# A nanobody against a haloarchaeal PadR regulator

The target is a PadR family transcriptional regulator from an unclassified Haloarcula, possibly a single domain of the full protein. Its site spans several helices and the neighboring loops and strands, mixing aromatic and aliphatic side chains with charged ones. The binder is a nanobody of 112 residues.

Target sequence: MPSQRELLLMLFEESEQHKIEGRTRLQKLVFLVQQLWDQSDSEVFNFEPYDYGPFSADILHELDHMEEDGLIEEQVTRLPKGKKYTYTLTDQGEQYLSETSDVSDGEIGSVVQRVISQFDSMPISRLLEYVYNKFPDYTVNSKL

Starting nanobody: EVQLVESGGGLVQAGGSLRLSCVASGITLGGEFLAWYRQPPGNERDWVATIDYRGIKYADSVKGRFTVSRDNAKNTLYLQMNSLEPEDTATYYCWDEAYEIWGQGTLVTVSS

A model of the two together, with the target as the first chain:
């Protein structure tokens, strides 16, 4: 079982340019990893139903800690007065993951690779549509 | 196609009230992070309120006068604006961070 930090680092390492754009995308990618990884005894992040799909506040808390420790960088891109968050793995974050247990070489590492390759390239609208349609129990609104 | 549509703006006397609506359509909802902004005539767009997993936060200029609420059954975000002042005159926009989209805006004009 990977730690919360290890799971997030594996996602960043597998992503193109070690970068994930958007807090919502990151939430759904982690959710999909946990749904596809057939480990019923425990979950790395606790997801709750939310108005717009599954959500875990602990992901954001751990990202804050990882940024404080220099393992990732948070970039805020200003649209006309709106904000977009981008998260990038640092060299220190890569080193941290390489020095940690062999968890990334196991089944979870293969699941992370599969989730990134299949879903991270999707436009956000299609990713959200997929998650909403596939996992309707994780919304408080009716299905599409 | 995902769209945000604001409505409920109009002309109101100072001290009056309006309720703005933001309806998401296109049905793939991703807005764990929603916000209201406003753009006064001839000025930059200013932040008004944010809704996220921590709750709701307001700009100092609107605290106590504006209230954000949601109606999940209608897929709608509301901005209740009370005790309106001429300085509240602006086009009001909702922002969905997940989709990185604005609505078209709804104009609020507060006459003295």
């Amino acid at each position: 079982m990977p730690s919360q930090r290890e799971l997030l680092l594996m996602l960043f390492e597998e992503s193109e340019q070690h970068k994930i754009e958007g807090r919502t995308r990151l939430q759904k990618l982690v959710f999909l990893v946990q749904q596809l990884w057939d480990q019923s005894d425990s979950e790395v992040f606790n997801f709750e139903p939310y108005d717009y799909g599954p959500f875990s506040a602990d992901i954001l808390h751990e990202l804050d800690h990882m940024e404080e420790d220099g393992l990732i960088e948070e970039q805020v891109t200003r649209l006309p007065k709106g904000k977009k968050y981008t998260y990038t793995l640092t060299d220190q974050g890569e080193q941290y993951l390489s020095e940690t247990s062999d968890v990334s070489d196991g089944e979870i590492g293969s699941v992370v690779q599969r989730v990134i390759s299949q879903f991270d390239s999707m436009p956000i609208s299609r990713l959200l549509e997929y998650v909403y349609n596939k996992f309707p129990d994780y919304t408080v609104n009716s299905k599409l | 196609e995902v769209q945000l549509v604001e409505s409920g703006g109009g002309l109101v006397q100072a001290g009056g009230s309006l309720r703005l609506s933001c309806v998401a359509s296109g049905i793939t909802l991703g807005g764990e992070f929603l916000a209201w902004y406003r753009q006064p005539p001839g000025n930059e767009r200013d932040w008004v309120a944010t809704i996220d997993y921590r709750g709701i936060k307001y700009a100092d200029s609107v605290k106590g006068r504006f209230t954000v609420s949601r109606d999940n059954a209608k897929n709608t975000l509301y901005l209740q604006m009370n005790s309106l002042e001429p300085e509240d005159t602006a086009t009001y926009y909702c922002w969905d961070e997940a989709y990185e989209i604005w609505g078209q805006g709804t104009l609020v004009t507060v006459s003295s």

Residues are numbered sequentially along each chain, not by an antibody scheme. None of these binders has been made or assayed, so every structure and binding effect is a prediction. Each mutant carries one replacement in the running best, which at first is the starting nanobody.

## The surface around target L60

The first mutant carries F33V, in CDR1. The binder's F33 rests against R23 and L60, both in target helices. Its predicted effect on binding is a large impairment. The mutant cannot be placed reliably on the target. Valine is hydrophobic but short, and probably cannot span the space that the ring fills.

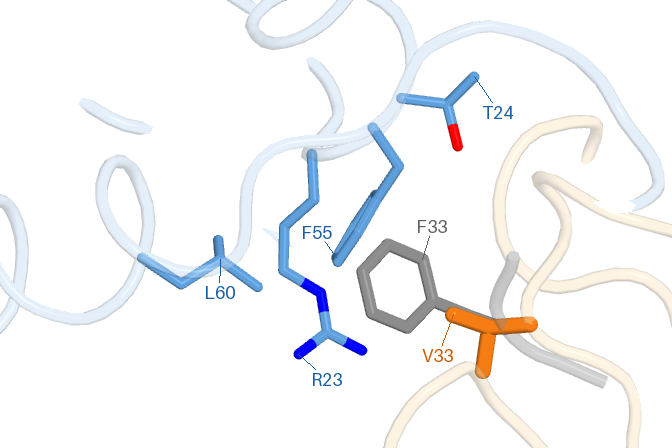
F33V laid onto the earlier pose near target R23, T24, F55 and L60, with the old side chain gray, the new one orange and target residues blue. Throughout, dashed lines are the polar contacts of just the one model drawn; a bond that most other predictions lack is treated as absent in the text.

F33Q exchanges the same ring, between target R23 and L60, for a flexible amide. In terms of predicted binding, this is a long step backward from the running best. No dependable pose emerges. Glutamine has more reach than valine, but its polar tip is likely a poor partner for leucine.

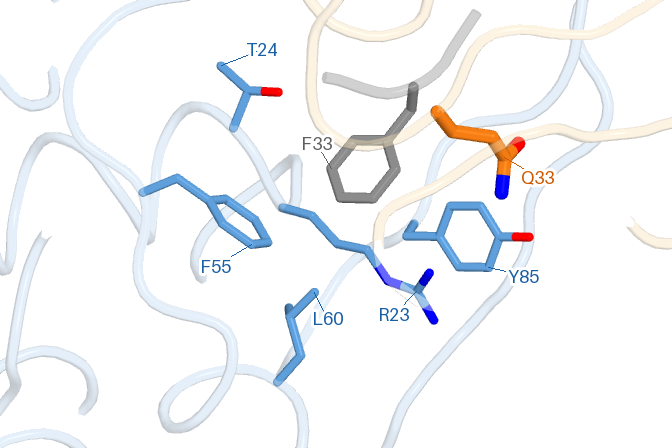
F33Q with target R23, T24, F55, L60 and Y85.

F33L offers R23 and L60 a larger aliphatic group in place of the ring. Computationally, this binder compares very unfavorably with the running best. Its position is again uncertain. Hydrophobicity alone seems insufficient: a flat aromatic face can lie along an arginine and against a leucine in a way that a branched chain cannot.

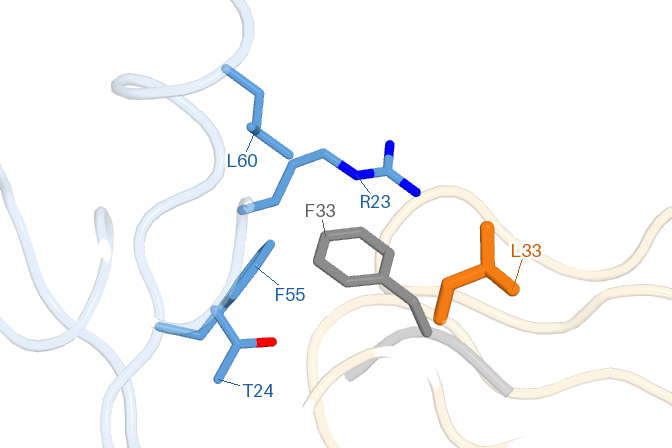
F33L laid onto the earlier pose near target R23, T24, F55 and L60.

In CDR2, Y53V replaces a binder tyrosine that lies against target F55, A57 and L60. Introducing it is expected to lower binding sharply. The complex has no well-defined arrangement, plausibly because valine covers too little of this nonpolar patch.

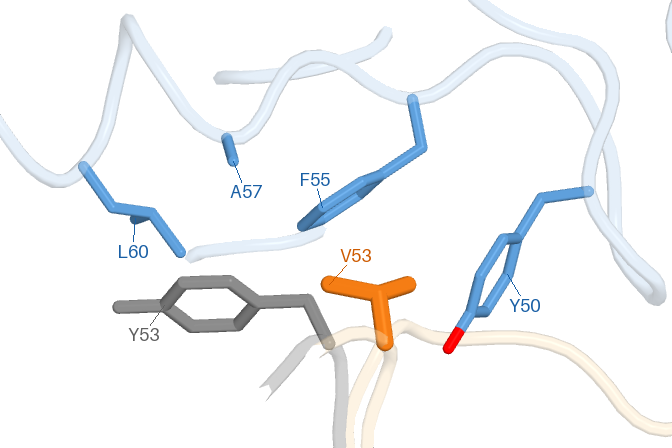
Y53V laid onto the earlier pose near target Y50, F55, A57 and L60.

## CDR1, CDR2 and the loop bearing target Y52

G30M adds a side chain to a CDR1 glycine that only grazes target Y52. The computed verdict is a probable improvement, and this mutant becomes the running best. M30 itself still just brushes Y52, but the pose shifts. Binder L29 now meets target Y132, while binder E32 settles against Y52 and gives up its salt bridge to target K28. The benefit seems indirect, perhaps because replacing a flexible glycine changes how the loop sits.

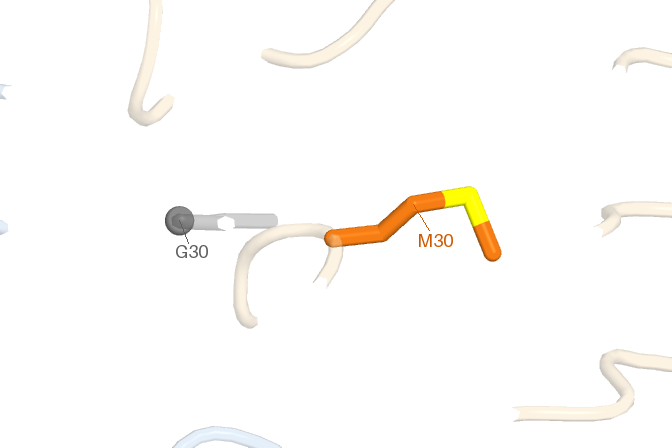
G30M with the old binder laid onto the new pose, where no target residue is close enough to be drawn.

With M30 carried forward, Y53T puts a small hydroxyl-bearing residue in place of the ring that covers target F55, A57 and L60. For predicted binding, it is a major step backward. T53 touches target Y50, Y52 and F55, and binder L29 picks up target D51, but position 53 no longer reaches A57 or L60. The new contacts apparently cannot make up for leaving that helix.

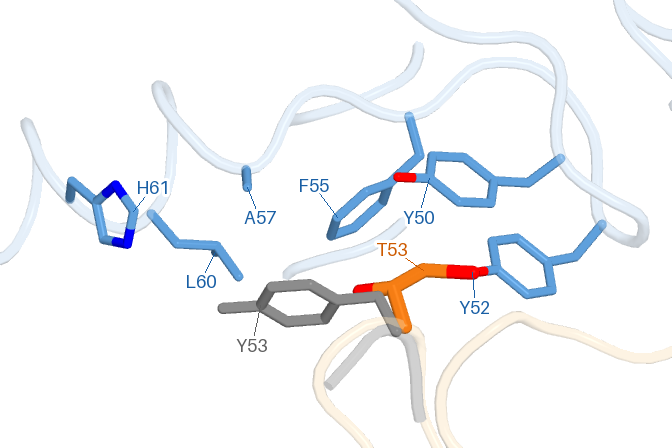
Y53T with target Y50, Y52, F55, A57, L60 and H61.

G31T alters the adjacent CDR1 glycine, also in only glancing contact with target Y52. In the computation, this mutant binds comparably to the running best, and it is not kept. T31 skims target T24, Y52, L128 and Y132. The binder's E32 regains its salt bridge to K28 and its Y99 meets target I124, while its W102 loses a hydrogen bond to the backbone of target K81. These changes may simply offset one another.

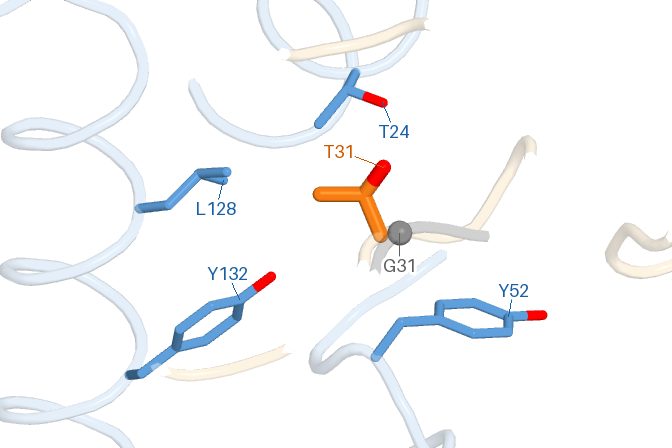
G31T with target T24, Y52, L128 and Y132.

F33H substitutes a smaller, polar ring for the binder phenylalanine, which in the current pose contacts target R23, F55 and L60. Introducing it is predicted to lower binding greatly. H33 keeps R23 but loses both hydrophobic partners. A ring as such is apparently not enough; it probably must also be broad and nonpolar.

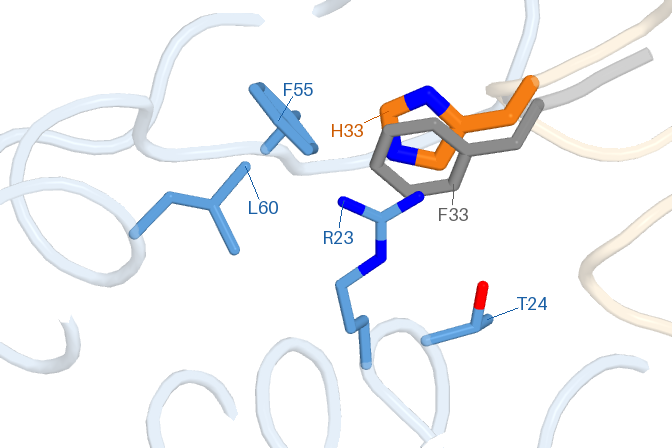
F33H with target R23, T24, F55 and L60.

## Around target T24

E32L removes a CDR1 carboxylate. The binder's E32 hydrogen-bonds to target T24 and lies against T24, Y52 and F55. The likely effect on binding is a severe impairment. L32 retains only F55. Leucine has no hydrogen-bond acceptor in its side chain, so the loss suggests that this position needs a polar tip despite its aromatic neighbors.

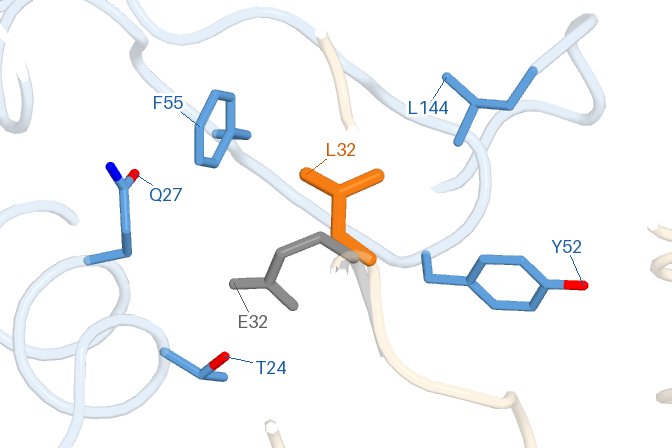
E32L with target T24, Q27, Y52, F55 and L144.

In CDR3, A98Y greatly enlarges a binder residue whose methyl group sits against target T24. In terms of modelled binding, it falls far behind the running best. No trustworthy pose is found, most likely because a tyrosine does not fit where alanine already touches the helix.

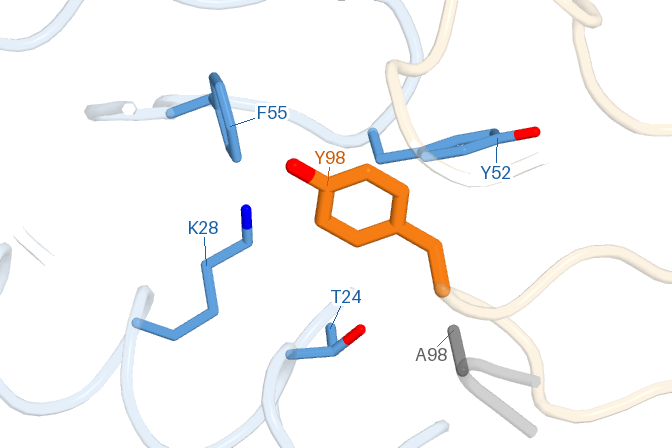
A98Y with target T24, K28, Y52 and F55.

A98T is a more modest enlargement of that methyl group beside T24. Computationally, the mutant binds less well than the running best, though the drop is smaller than with tyrosine. T98 stays against T24 and even hydrogen-bonds to it, but binder L29 loses target Y132. A little extra bulk may nudge the binder out of place, costing more than the hydrogen bond returns.

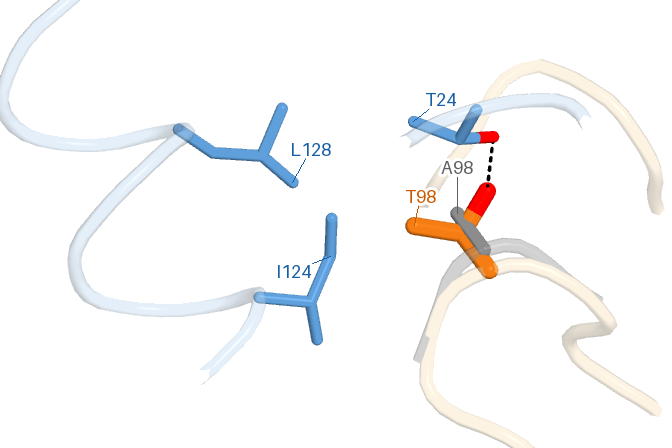
A98T with target T24, I124 and L128.

E32W puts an indole in place of the binder glutamate that bonds to target T24 and touches Y52 and F55. Introducing it is expected to weaken binding substantially. The mutant's placement is unreliable. Tryptophan, like leucine, lacks the carboxylate, and its size probably adds crowding.

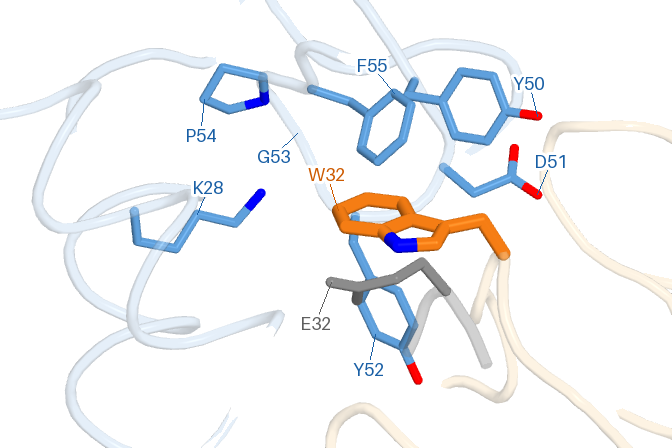
E32W with target K28, Y52, F55 and neighboring loop residues.

## From target D51 to L60

M30K gives a positive charge to the binder position where methionine lightly touches target Y52. The prediction is a heavy impairment of binding. K30 makes only marginal contact with target D51, Y52 and S142, forming no salt bridge, and binder L29 loses both Y52 and Y132. As with G30M, position 30 seems to act through the seating of its neighbors.

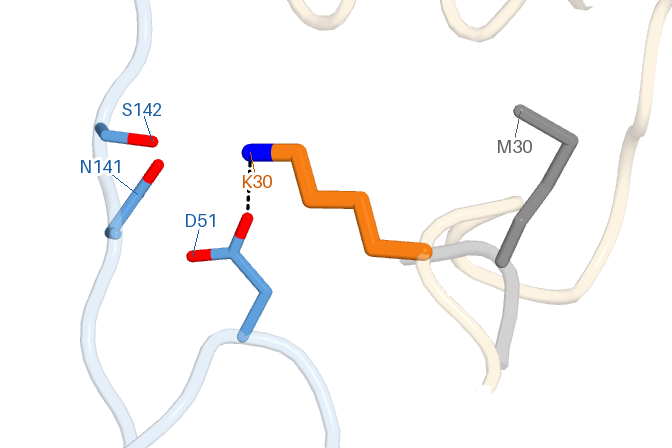
M30K with the old binder laid onto the new pose, near target D51, N141 and S142.

Y53K sets a long, charged chain where the binder tyrosine meets target F55, A57 and L60. For computed binding, this is a large step back from the running best. The pose cannot be established with confidence. Lysine has length, but like valine and threonine it lacks the broad face that this patch appears to need.

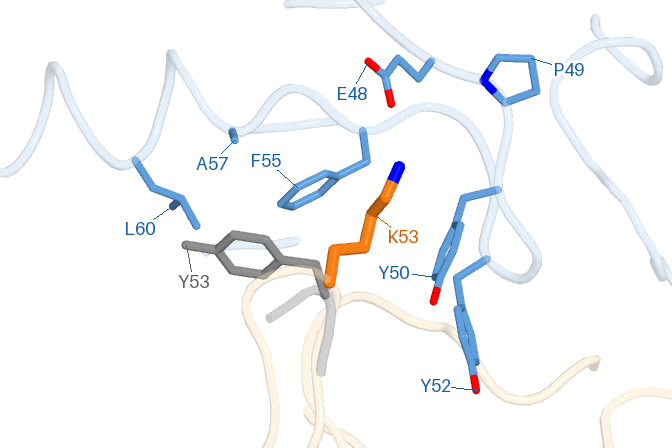
Y53K with target Y50, Y52, F55, A57, L60 and nearby residues.

G31M extends the binder glycine at the edge of target Y52. As modelled, this mutant binds less favorably than the running best. M31 does lie against Y52. Binder E32 and R54 gain salt bridges to target K28 and D64 respectively, and binder Y37 bonds to the backbone of target K83. However, E32 loses its close fit against T24, binder F33 leaves target F55, and W102 loses its bond to K81. Those losses, particularly at the center, may outweigh the gains.

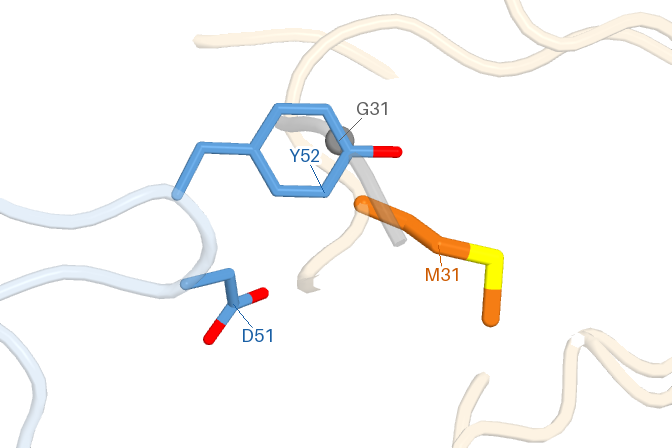
G31M with target D51 and Y52.

## Target R23 and the rim of the site

F33D places a carboxylate where the binder's ring touches target R23, F55 and L60. Introducing it is predicted to cut binding steeply. No credible pose results. Aspartate could in principle pair with arginine, but it would probably leave F55 and L60 uncovered and bring a charge up against them.

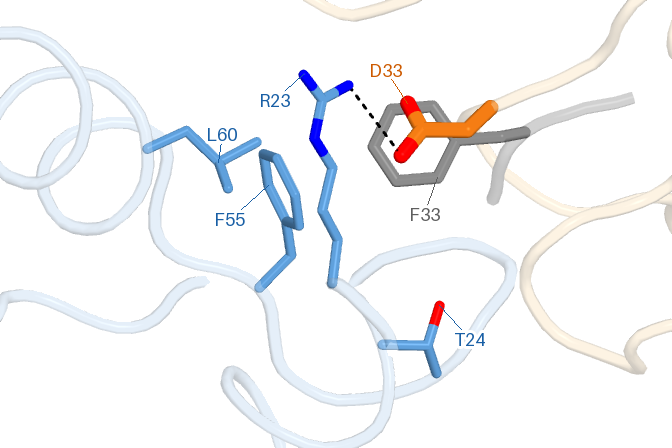
F33D with target R23, T24, F55 and L60.

E97D shortens a CDR3 acid by one methylene. The binder's E97 forms a salt bridge with target R23 and rests against target Y85. The computed outcome is a large impairment. D97 keeps the salt bridge but loses Y85, suggesting that glutamate's length matters as well as its charge.

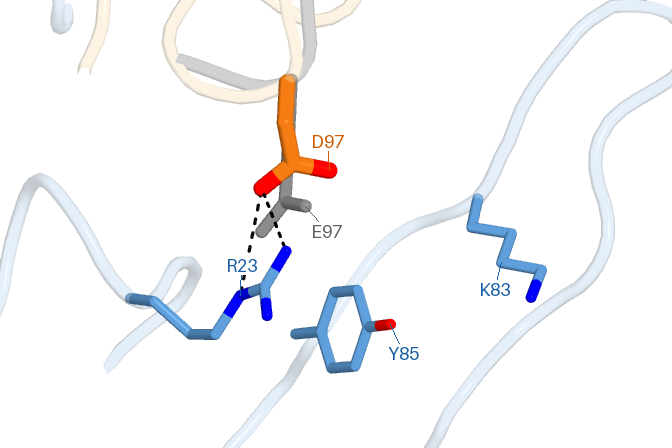
E97D with target R23, K83 and Y85.

L29H brings a polar ring to CDR1, where the binder's leucine touches target Y52 and Y132. In terms of predicted binding, it is a large improvement, and it becomes the running best. H29 keeps Y132, trades Y52 for target D51, and hydrogen-bonds to the D51 backbone. Binder E32 recovers its salt bridge to K28, and binder W95 bonds to the backbone of target K83, although W102 loses its bond to K81. Histidine likely suits this spot because it can both lie against an aromatic ring and bond to a loop backbone. The K28 bridge alone is an unlikely explanation, since it also returns with G31T and G31M without any predicted net gain.

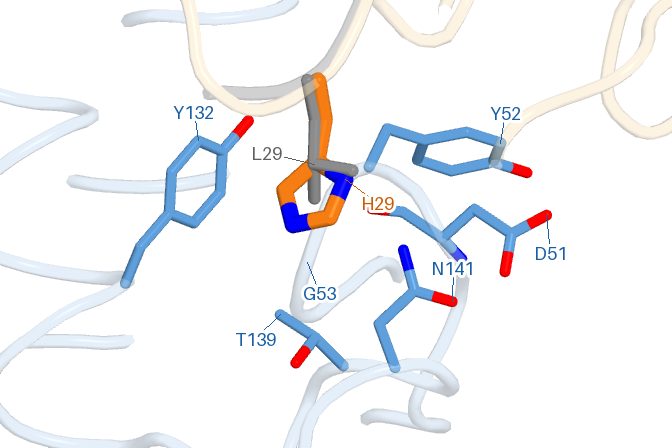
L29H with target D51, Y52, G53, Y132, T139 and N141.

## What the target asks of a binder

The best design overall carries G30M and L29H. It is predicted to bind far better than the starting nanobody, and its interface is modelled with confidence.

Final nanobody: EVQLVESGGGLVQAGGSLRLSCVASGITHMGEFLAWYRQPPGNERDWVATIDYRGIKYADSVKGRFTVSRDNAKNTLYLQMNSLEPEDTATYYCWDEAYEIWGQGTLVTVSS

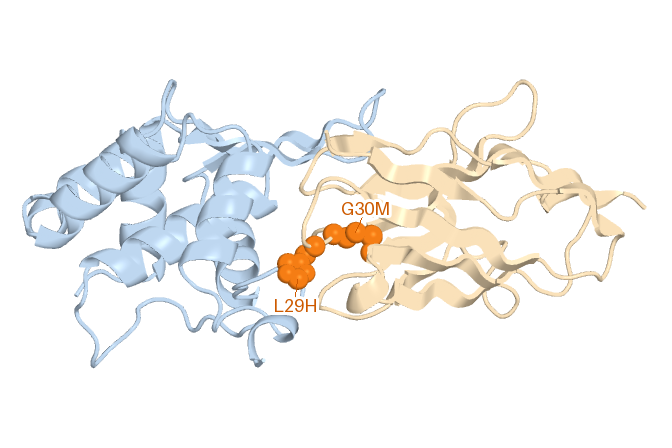
The final complex, with the target pale blue, the binder pale orange and the side chains changed by L29H and G30M as orange spheres.

The predictions favor broad aromatic side chains over the target's F55 and L60: binder F33, which also meets R23, and Y53, which also meets A57. Every smaller, polar or charged substitute tried at these positions is strongly disfavored. Around them, the predictions favor glutamate at binder position 32, for target T24 and K28, and at 97, where it reaches both R23 and Y85. Position 98, against T24, does best as a small alanine.

In CDR1, the preferred residues are histidine at 29, between target D51 and Y132, and methionine at 30, apparently for its effect on the pose. Position 31 tolerates threonine but gains nothing over glycine. The modelled interface also includes binder N72 at target D51, Y99 at S125 and L128, E100 at K84, and W95 and W102 along P80 to K83, though no mutant probes these binder positions.

The changes to avoid, by these predictions, are removing either central ring, stripping the carboxylate from 32, shortening 97, enlarging 98, and placing lysine at 30 or methionine at 31. An added hydrogen bond or salt bridge is no guarantee of better predicted binding when existing contacts are lost along the way.